The target is a methyl-accepting chemotaxis protein from Gammaproteobacteria: MDRPLLLVWQDEFSQQVPIIDEQHRAILATINSLHYFLQQGLEFESLLPTVKLLISYIVFHYKTEEGILNSTEYPELKNYQQLMDNLITEFKVVCEHAKHQKRPEQVLIFLKDWWQAHLSEHKTITPYLHDWSGEYCRVDKLGEREK

The starting binder is a nanobody (VHH) of 126 residues: EVQLVESGGGLVQPGGSLRLSCAASGRSFRNLPFAWYRQAPGKGRELVAGILSFGGTDYADSVKGRFTISRDNAKNTLYLQMNSLRPEDTAVYYCVAMDRSVGNFEVDEDSANAYWGQGTLVTVSS

Predicted starting complex, target first:
């Protein structure tokens, strides 16, 4: 086993939506950082701040997608919102079990499984992300809002 | 609002293998945690295995190492691979969908927050 990376970015991970791709890359980079430090023998407790940051960012990522999907009227938005709620609940349980059993690799397994599931979700949501013009965000939100 | 149909039950020799399938209809398969329960003659229903929305699994001690739960979200199908079957595995096996994730797989038979299939019989002949 010769890698520091748990999840290597693949070109087919791109959703052709720049902000979504940037957020996906950031999530993968943070997962890979957790993988690296666990390989170096760091105690799981010392990595808890990074784990908390990661789940907060994943939630932020879901809220970014939710905002776009709401504006493009994705018909299954309520189901997508429930998926985020499930993630938060399940991740907390996995972290508690990993800490109690002293098996922090269980968190990486969960995150890898989540990534695969999230990519699969994109098969249904990405057409609605593409329908987002971006004009709204580029012109009105950045130029005229409060800055 | 979820309908579950189990299949794959049957008669099998001790030491044999069987794969159960559970086809789900409904738009929320991907959001649901699932479990397999079983009911042996004269006993209550007991948890066999569970799988969370994002793939975390748990197993009853009596089946660990022999049974594997899995899900295919693209096909809306839940599976239970049963290996090294024993006569005490004889039971009606039920597919269960939970209305929301609470991080465990405990459900009452009459819970309004769970959806049950009709069951499939597995008989392991001695």
């Amino acid at each position: 086993m010769d890698r520091p990376l748990l999840l290597v970015w693949q070109d087919e991970f791109s959703q052709q939506v720049p902000i979504i791709d940037e957020q996906h890359r950031a999530i993968l980079a943070t997962i890979n950082s957790l993988h690296y430090f666990l390989q170096q023998g760091l105690e799981f407790e010392s990595l808890l701040p990074t784990v908390k940051l990661l789940i907060s960012y994943i939630v932020f990522h879901y809220k970014t997608e939710e905002g776009i999907l709401n504006s493009t009227e994705y018909p299954e938005l309520k189901n997508y919102q429930q998926l985020m709620d499930n993630l938060i609940t399940e991740f907390k349980v996995v972290c508690e079990h990993a800490k109690h059993q002293k098996r922090p690799e269980q968190v990486l397994i969960f995150l890898k499984d989540w990534w695969q599931a999230h990519l699969s979700e994109h098969k249904t949501i990405t057409p609605y992300l593409h329908d987002w013009s971006g004009e709204y965000c580029r012109v009105d939100k950045l130029g005229e809002r409060e800055k | 609002e979820v309908q579950l149909v189990e299949s794959g039950g049957g008669l099998v020799q001790p030491g044999g293998s069987l794969r159960l399938s559970c086809a789900a209809s409904g738009r929320s398969f991907r959001n649901l945690p699932f479990a397999w329960y079983r009911q042996a003659p004269g006993k209550g229903r007991e948890l066999v295995a569970g799988i969370l929305s994002f793939g975390g699994t748990d197993y009853a001690d009596s089946v660990k190492g022999r049974f594997t739960i899995s899900r295919d979200n693209a096909k809306n199908t839940l599976y239970l691979q049963m290996n090294s079957l024993r006569p005490e595995d004889t039971a009606v096996y039920y597919c269960v969908a939970m209305d929301r994730s609470v991080g465990n797989f405990e459900v009452d038979e009459d819970s309004a927050n769970a959806y049950w299939g009709q069951g499939t019989l597995v008989t392991v002949s001695s």

The site lies on the target's helices, where a hydrophobic patch of L83, L87, F110, W114 and A117 sits beside the polar Q82, N86 and E90. Residues are numbered sequentially along each chain, with no antibody scheme. All structures and effects described here come from computation and interface scoring, and none from experiment.

At the start, the nanobody's CDR2 loop rests F54 on the patch, while L52 and S53 meet target E90. CDR1 contributes N31 near target L83, plus salt bridges from R27 to target E76 and from R30 to target E121. In CDR3, the backbone of D99 hydrogen-bonds to target Q82, and S101 to target E90. Each mutant is built on the best design so far, called the working design, and compared with it.

The first mutant, S53->L in CDR2, is predicted to be very harmful. The serine hydrogen-bonds to target N86 and E90, and its backbone also bonds to E90. With leucine, the nanobody has no reliable placement on the target. Leucine both removes the hydroxyl and adds bulk, and this mutant alone cannot say which matters.

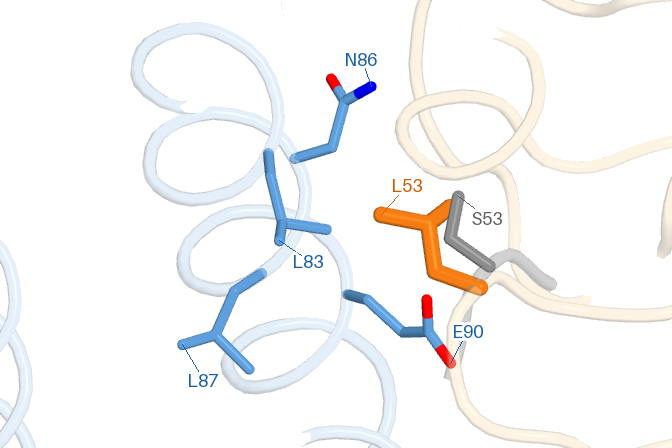
Binder S53->L, with the old side chain in gray, the new one in orange, and target L83, N86, L87 and E90 in blue. In every panel, a dashed line is a polar contact in that particular model; the text follows the consensus of the predictions, so the two can differ.

With G55->I, also in CDR2, predicted affinity falls steeply. The glycine has no consistent contact with the target, so lost contacts do not explain why the modelled complex becomes uncertain. Glycine allows backbone shapes that a branched residue resists, and the loop may need that freedom.

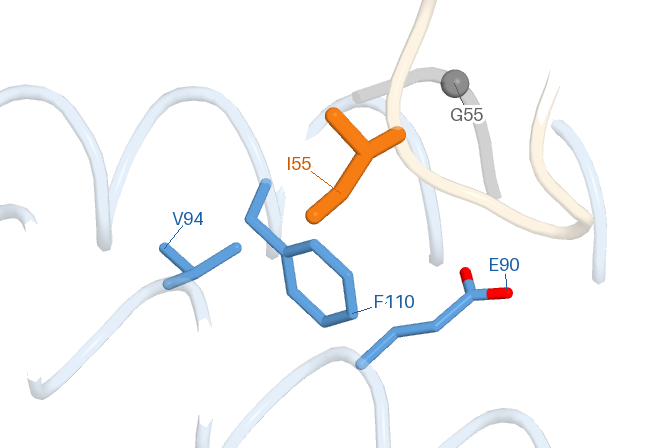
Binder G55->I, shown with target E90, V94 and F110.

In CDR1, R30->S is predicted to impair binding severely. The arginine lies against target E121 and forms a salt bridge with it, whereas the mutant cannot be positioned with confidence. Serine is short and neutral, so losing that charge pair is a plausible cause.

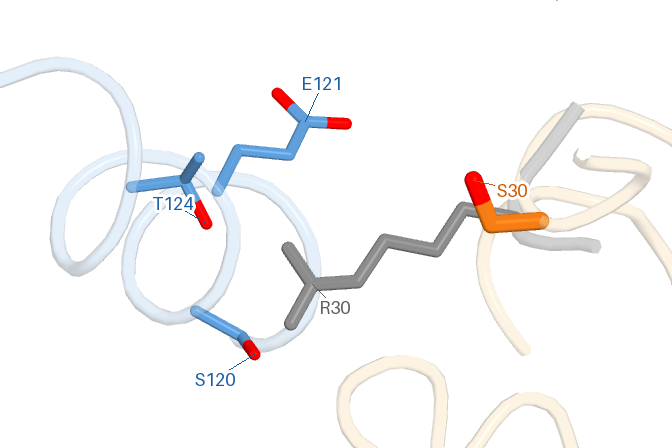
Binder R30->S beside target S120, E121 and T124.

P33->H, in the same loop, is far inferior by the score. The proline only grazes target E90, yet histidine leaves the binding mode unresolved. So faint a contact explains little, though proline's rigid ring may help shape the loop.

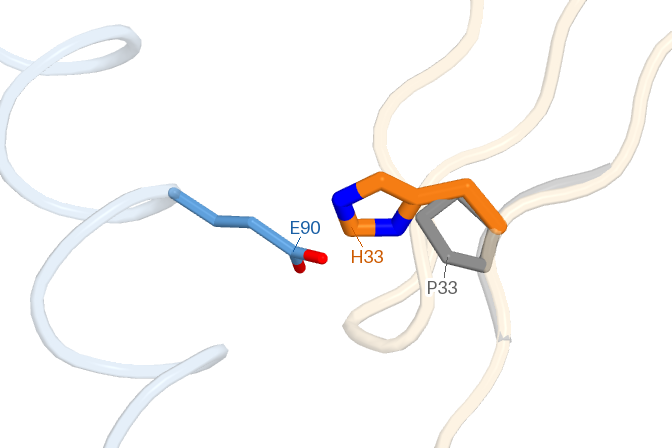
Binder P33->H, overlaid on the working design's pose, with target E90.

The N31->D mutant is predicted to bind much more weakly. This CDR1 asparagine nestles among target N79, Q82 and L83, hydrogen-bonds to the backbone of N79, and uses its own backbone to bond to N86. No dependable complex emerges with aspartate. Although similar in shape, its side chain cannot donate a hydrogen bond, and its charge may sit poorly on a surface that is already acidic.

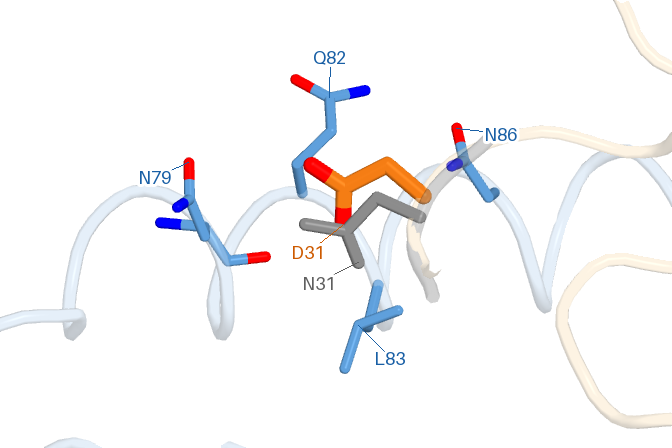
Binder N31->D among target N79, Q82, L83 and N86.

Back in CDR2, F54->L sharply lowers predicted affinity. The phenylalanine contacts target L83, N86, L87, F110, W114 and A117, while its backbone hydrogen-bonds to E90. The leucine version finds no convincing fit. Hydrophobic character alone seems insufficient here, perhaps because leucine lacks the reach and flat face of the ring.

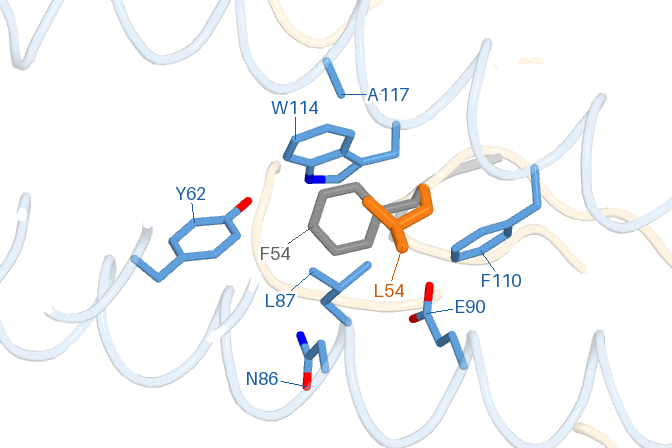
Binder F54->L, overlaid on the working design's pose, with target Y62, N86, L87, E90, F110, W114 and A117.

At the same position, F54->N is predicted to be highly harmful. A small polar amide replaces the ring on the hydrophobic patch, and the nanobody's placement becomes doubtful. A buried amide needs hydrogen-bond partners, which these largely nonpolar target side chains are unlikely to supply.

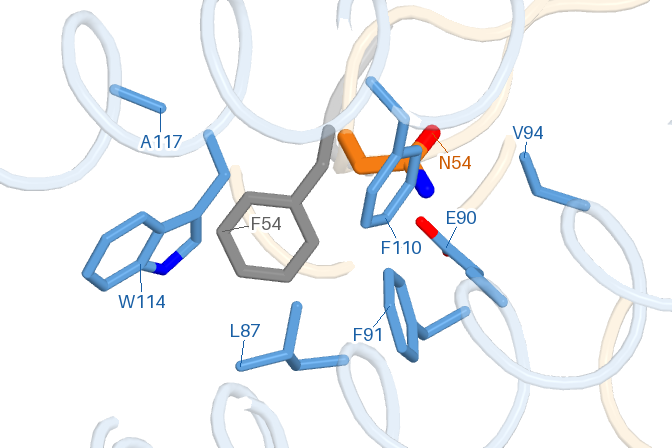
Binder F54->N, superimposed on the working design's pose, with target L87, E90, F91, V94, F110, W114 and A117.

The substitution S53->Q is predicted to impair binding greatly. Glutamine could in principle hydrogen-bond to target N86 and E90 as serine does, but it yields no trustworthy arrangement. Since polar glutamine and nonpolar leucine fare alike, the likelier problem is that both are too long for this spot.

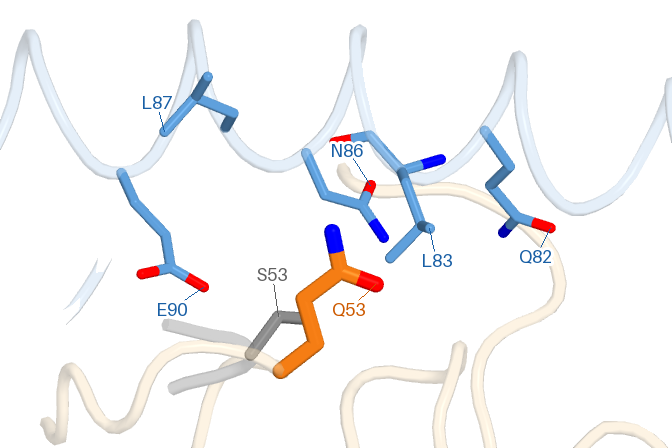
Binder S53->Q near target Q82, L83, N86, L87 and E90.

In CDR3, S101->R is inferior by the score. The serine sits against target N86 and E90 and hydrogen-bonds to E90, while the arginine rests on target T89 instead. A positive charge near a glutamate looks attractive on paper, but no salt bridge appears. The small hydroxyl probably suits the geometry better.

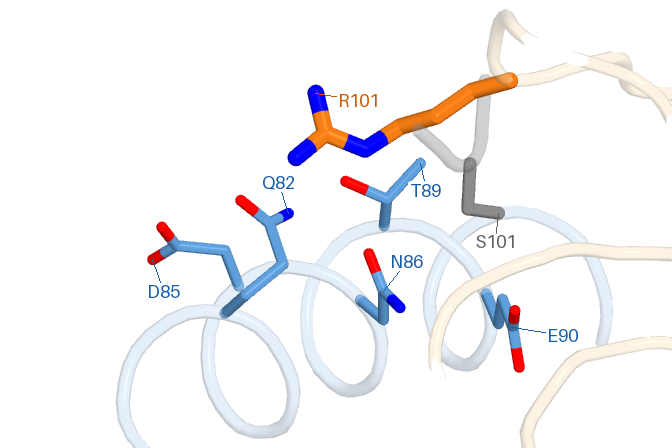
Binder S101->R with target Q82, D85, N86, T89 and E90.

For F54->S in CDR2, predicted affinity drops a long way. Serine has almost none of the surface that phenylalanine spreads over the target's leucines and aromatic rings, and the mutant has no clear docking position. The patch would presumably be left mostly uncovered.

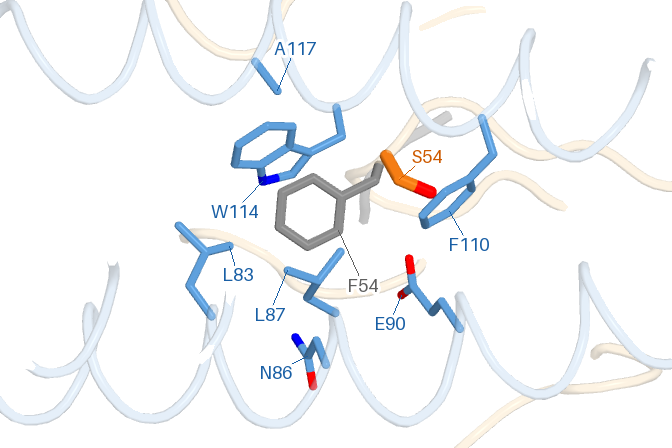
Binder F54->S, laid onto the working design's pose, with target L83, N86, L87, E90, F110, W114 and A117.

The F54->H mutant is predicted to bind far more weakly. Histidine keeps a flat aromatic ring, yet the contacts with the patch give way to an uncertain complex. Its ring is smaller and more polar, which suggests that the site wants size and hydrophobicity together.

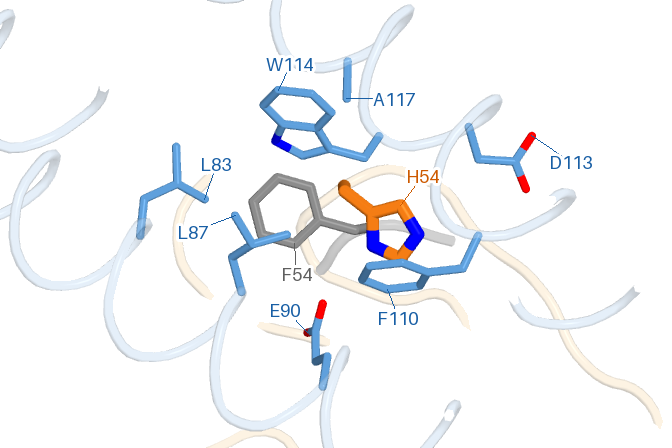
Binder F54->H with target L83, L87, E90, F110, D113, W114 and A117.

S28->D, in CDR1, is predicted to be strongly harmful. The serine merely brushes target N79, and with aspartate the nanobody is no longer reliably placed. The contacts do not account for this, although the added negative charge could be unwelcome near the acidic target surface. The working design is still the starting sequence.

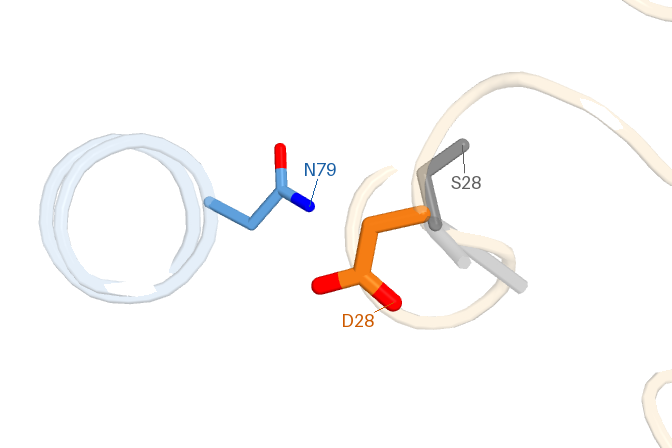
Binder S28->D next to target N79.

L52->F, in CDR2, is predicted to improve binding. Leucine leans on target E90, and phenylalanine keeps that contact while extending to V93. Elsewhere, binder S101 gains a contact with target T89. The larger ring appears to cover nonpolar surface one helical turn beyond E90, and this substitution enters the working design.

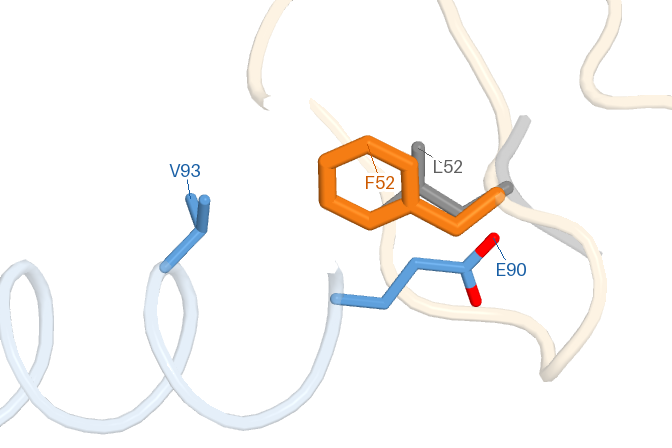
Binder L52->F with target E90 and V93.

On that background, S53->V raises predicted affinity. The side-chain hydrogen bonds to target N86 and E90 disappear, but valine still lies against N86 and keeps the backbone bond to E90. The interface also shifts: binder D58 now meets target H97, while binder R30 loses a contact with target L83, and binder N31 loses both its packing and its hydrogen bond with target N79.

The serine hydroxyl is evidently dispensable in this setting. Compact valine may fit where the longer leucine and glutamine do not, though those were tried before F52 was present, so the comparison is imperfect. The working design now carries L52->F/S53->V.

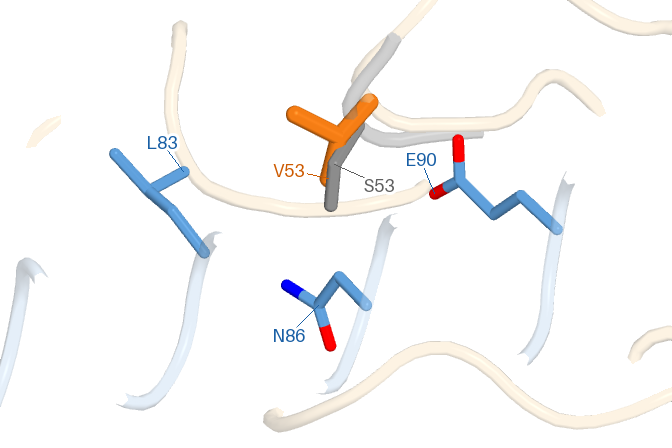
Binder S53->V beside target L83, N86 and E90.

In CDR3, S101->V is far inferior by the score. In the working design, this serine contacts target N86, T89 and E90, with a side-chain hydrogen bond to E90 and a backbone one to N86. Valine only skims T89, and the contact between binder D58 and target H97 is lost too. Together with the arginine result, this points to a need for a small hydrogen-bond donor. The same serine-to-valine exchange can thus have opposite effects at positions facing the same target residues.

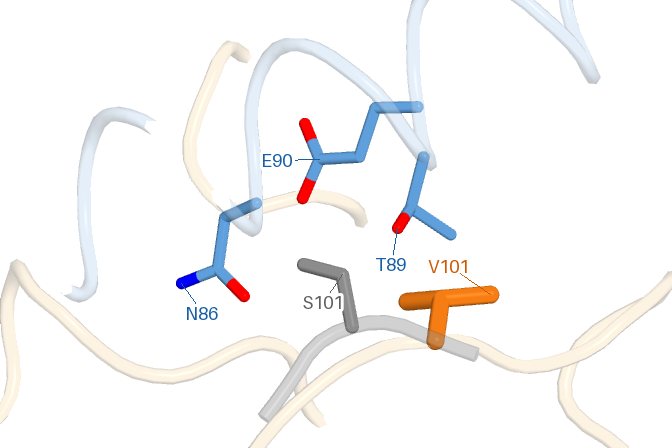
Binder S101->V with target N86, T89 and E90.

F54->K, in CDR2, is predicted to impair binding drastically. The phenylalanine still covers target L83, L87, F110, W114 and A117 in the working design, and lysine leaves no credible bound arrangement. Its flexible chain is probably a poor stand-in for the ring, and its charge would be costly to bury.

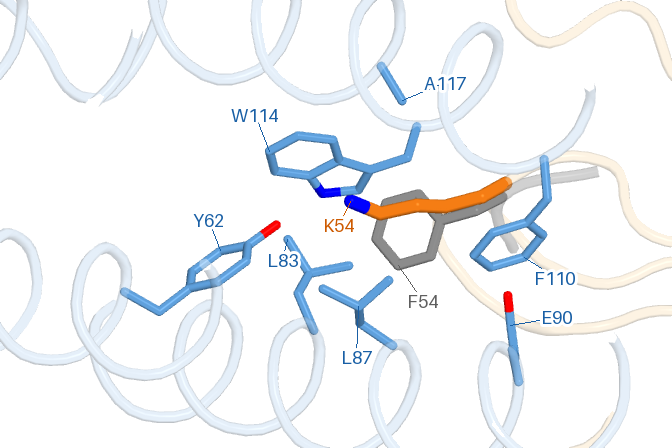
Binder F54->K, overlaid on the working design's pose, with target Y62, L83, L87, E90, F110, W114 and A117.

The CDR3 mutant G103->A is predicted to bind more tightly. Glycine and alanine both make only glancing contact with target T89 and V93, so the contacts offer no explanation. Alanine restricts the backbone and may steady the loop. The substitution is kept.

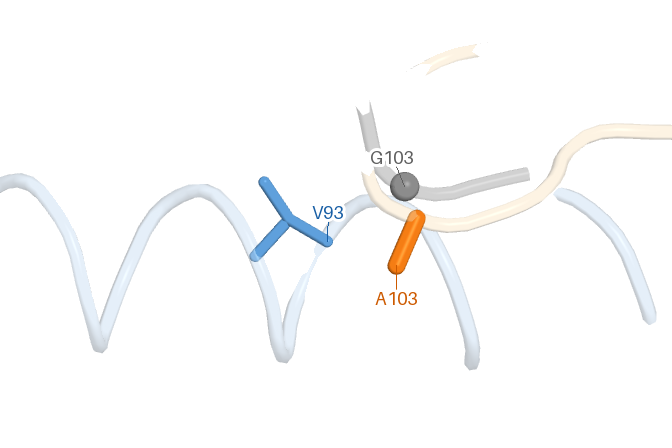
Binder G103->A near target V93.

The best design overall is L52->F/S53->V/G103->A, which is far superior to the start by the score and has a confidently modelled interface: EVQLVESGGGLVQPGGSLRLSCAASGRSFRNLPFAWYRQAPGKGRELVAGIFVFGGTDYADSVKGRFTISRDNAKNTLYLQMNSLRPEDTAVYYCVAMDRSVANFEVDEDSANAYWGQGTLVTVSS

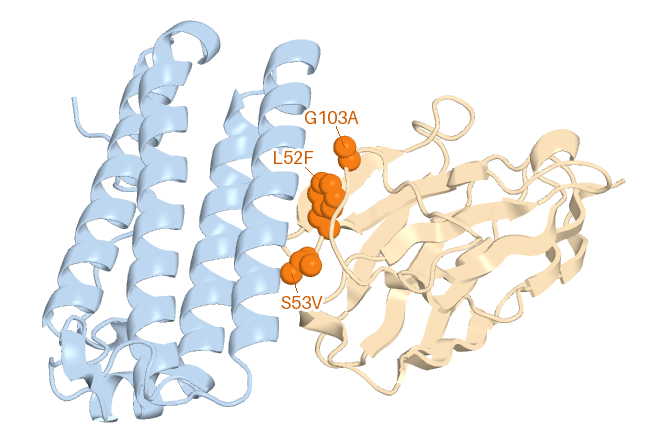
The whole final complex, with the target in pale blue, the binder in pale orange, and the side chains that differ from the start as orange spheres.

For this target, the predictions favor a binder centered on CDR2. They want phenylalanine at binder position 54, covering target L83, L87, F110, W114 and A117, and a large hydrophobic ring at 52, spanning target E90 and V93. Between them, position 53 does best with a compact residue such as valine against target N86, while the backbone at 53 and 54 hydrogen-bonds to E90. In CDR3, they favor serine at 101 for its bonds to target N86 and E90, and alanine over glycine at 103. Binder N31 on target L83 and binder D58 on target H97 complete the interface.

The predictions argue against smaller, polar or charged replacements for binder F54, long side chains at 53, and giving up the hydroxyl at 101. On the starting design, they also disfavor aspartate at 28 or 31, histidine at 33, isoleucine at 55 and serine at 30, although the R30 salt bridge is not among the final contacts. The favored approach is to keep the aromatic anchor and the hydrogen bonds from the CDR2 backbone and S101, then add closely fitting nonpolar surface beside them.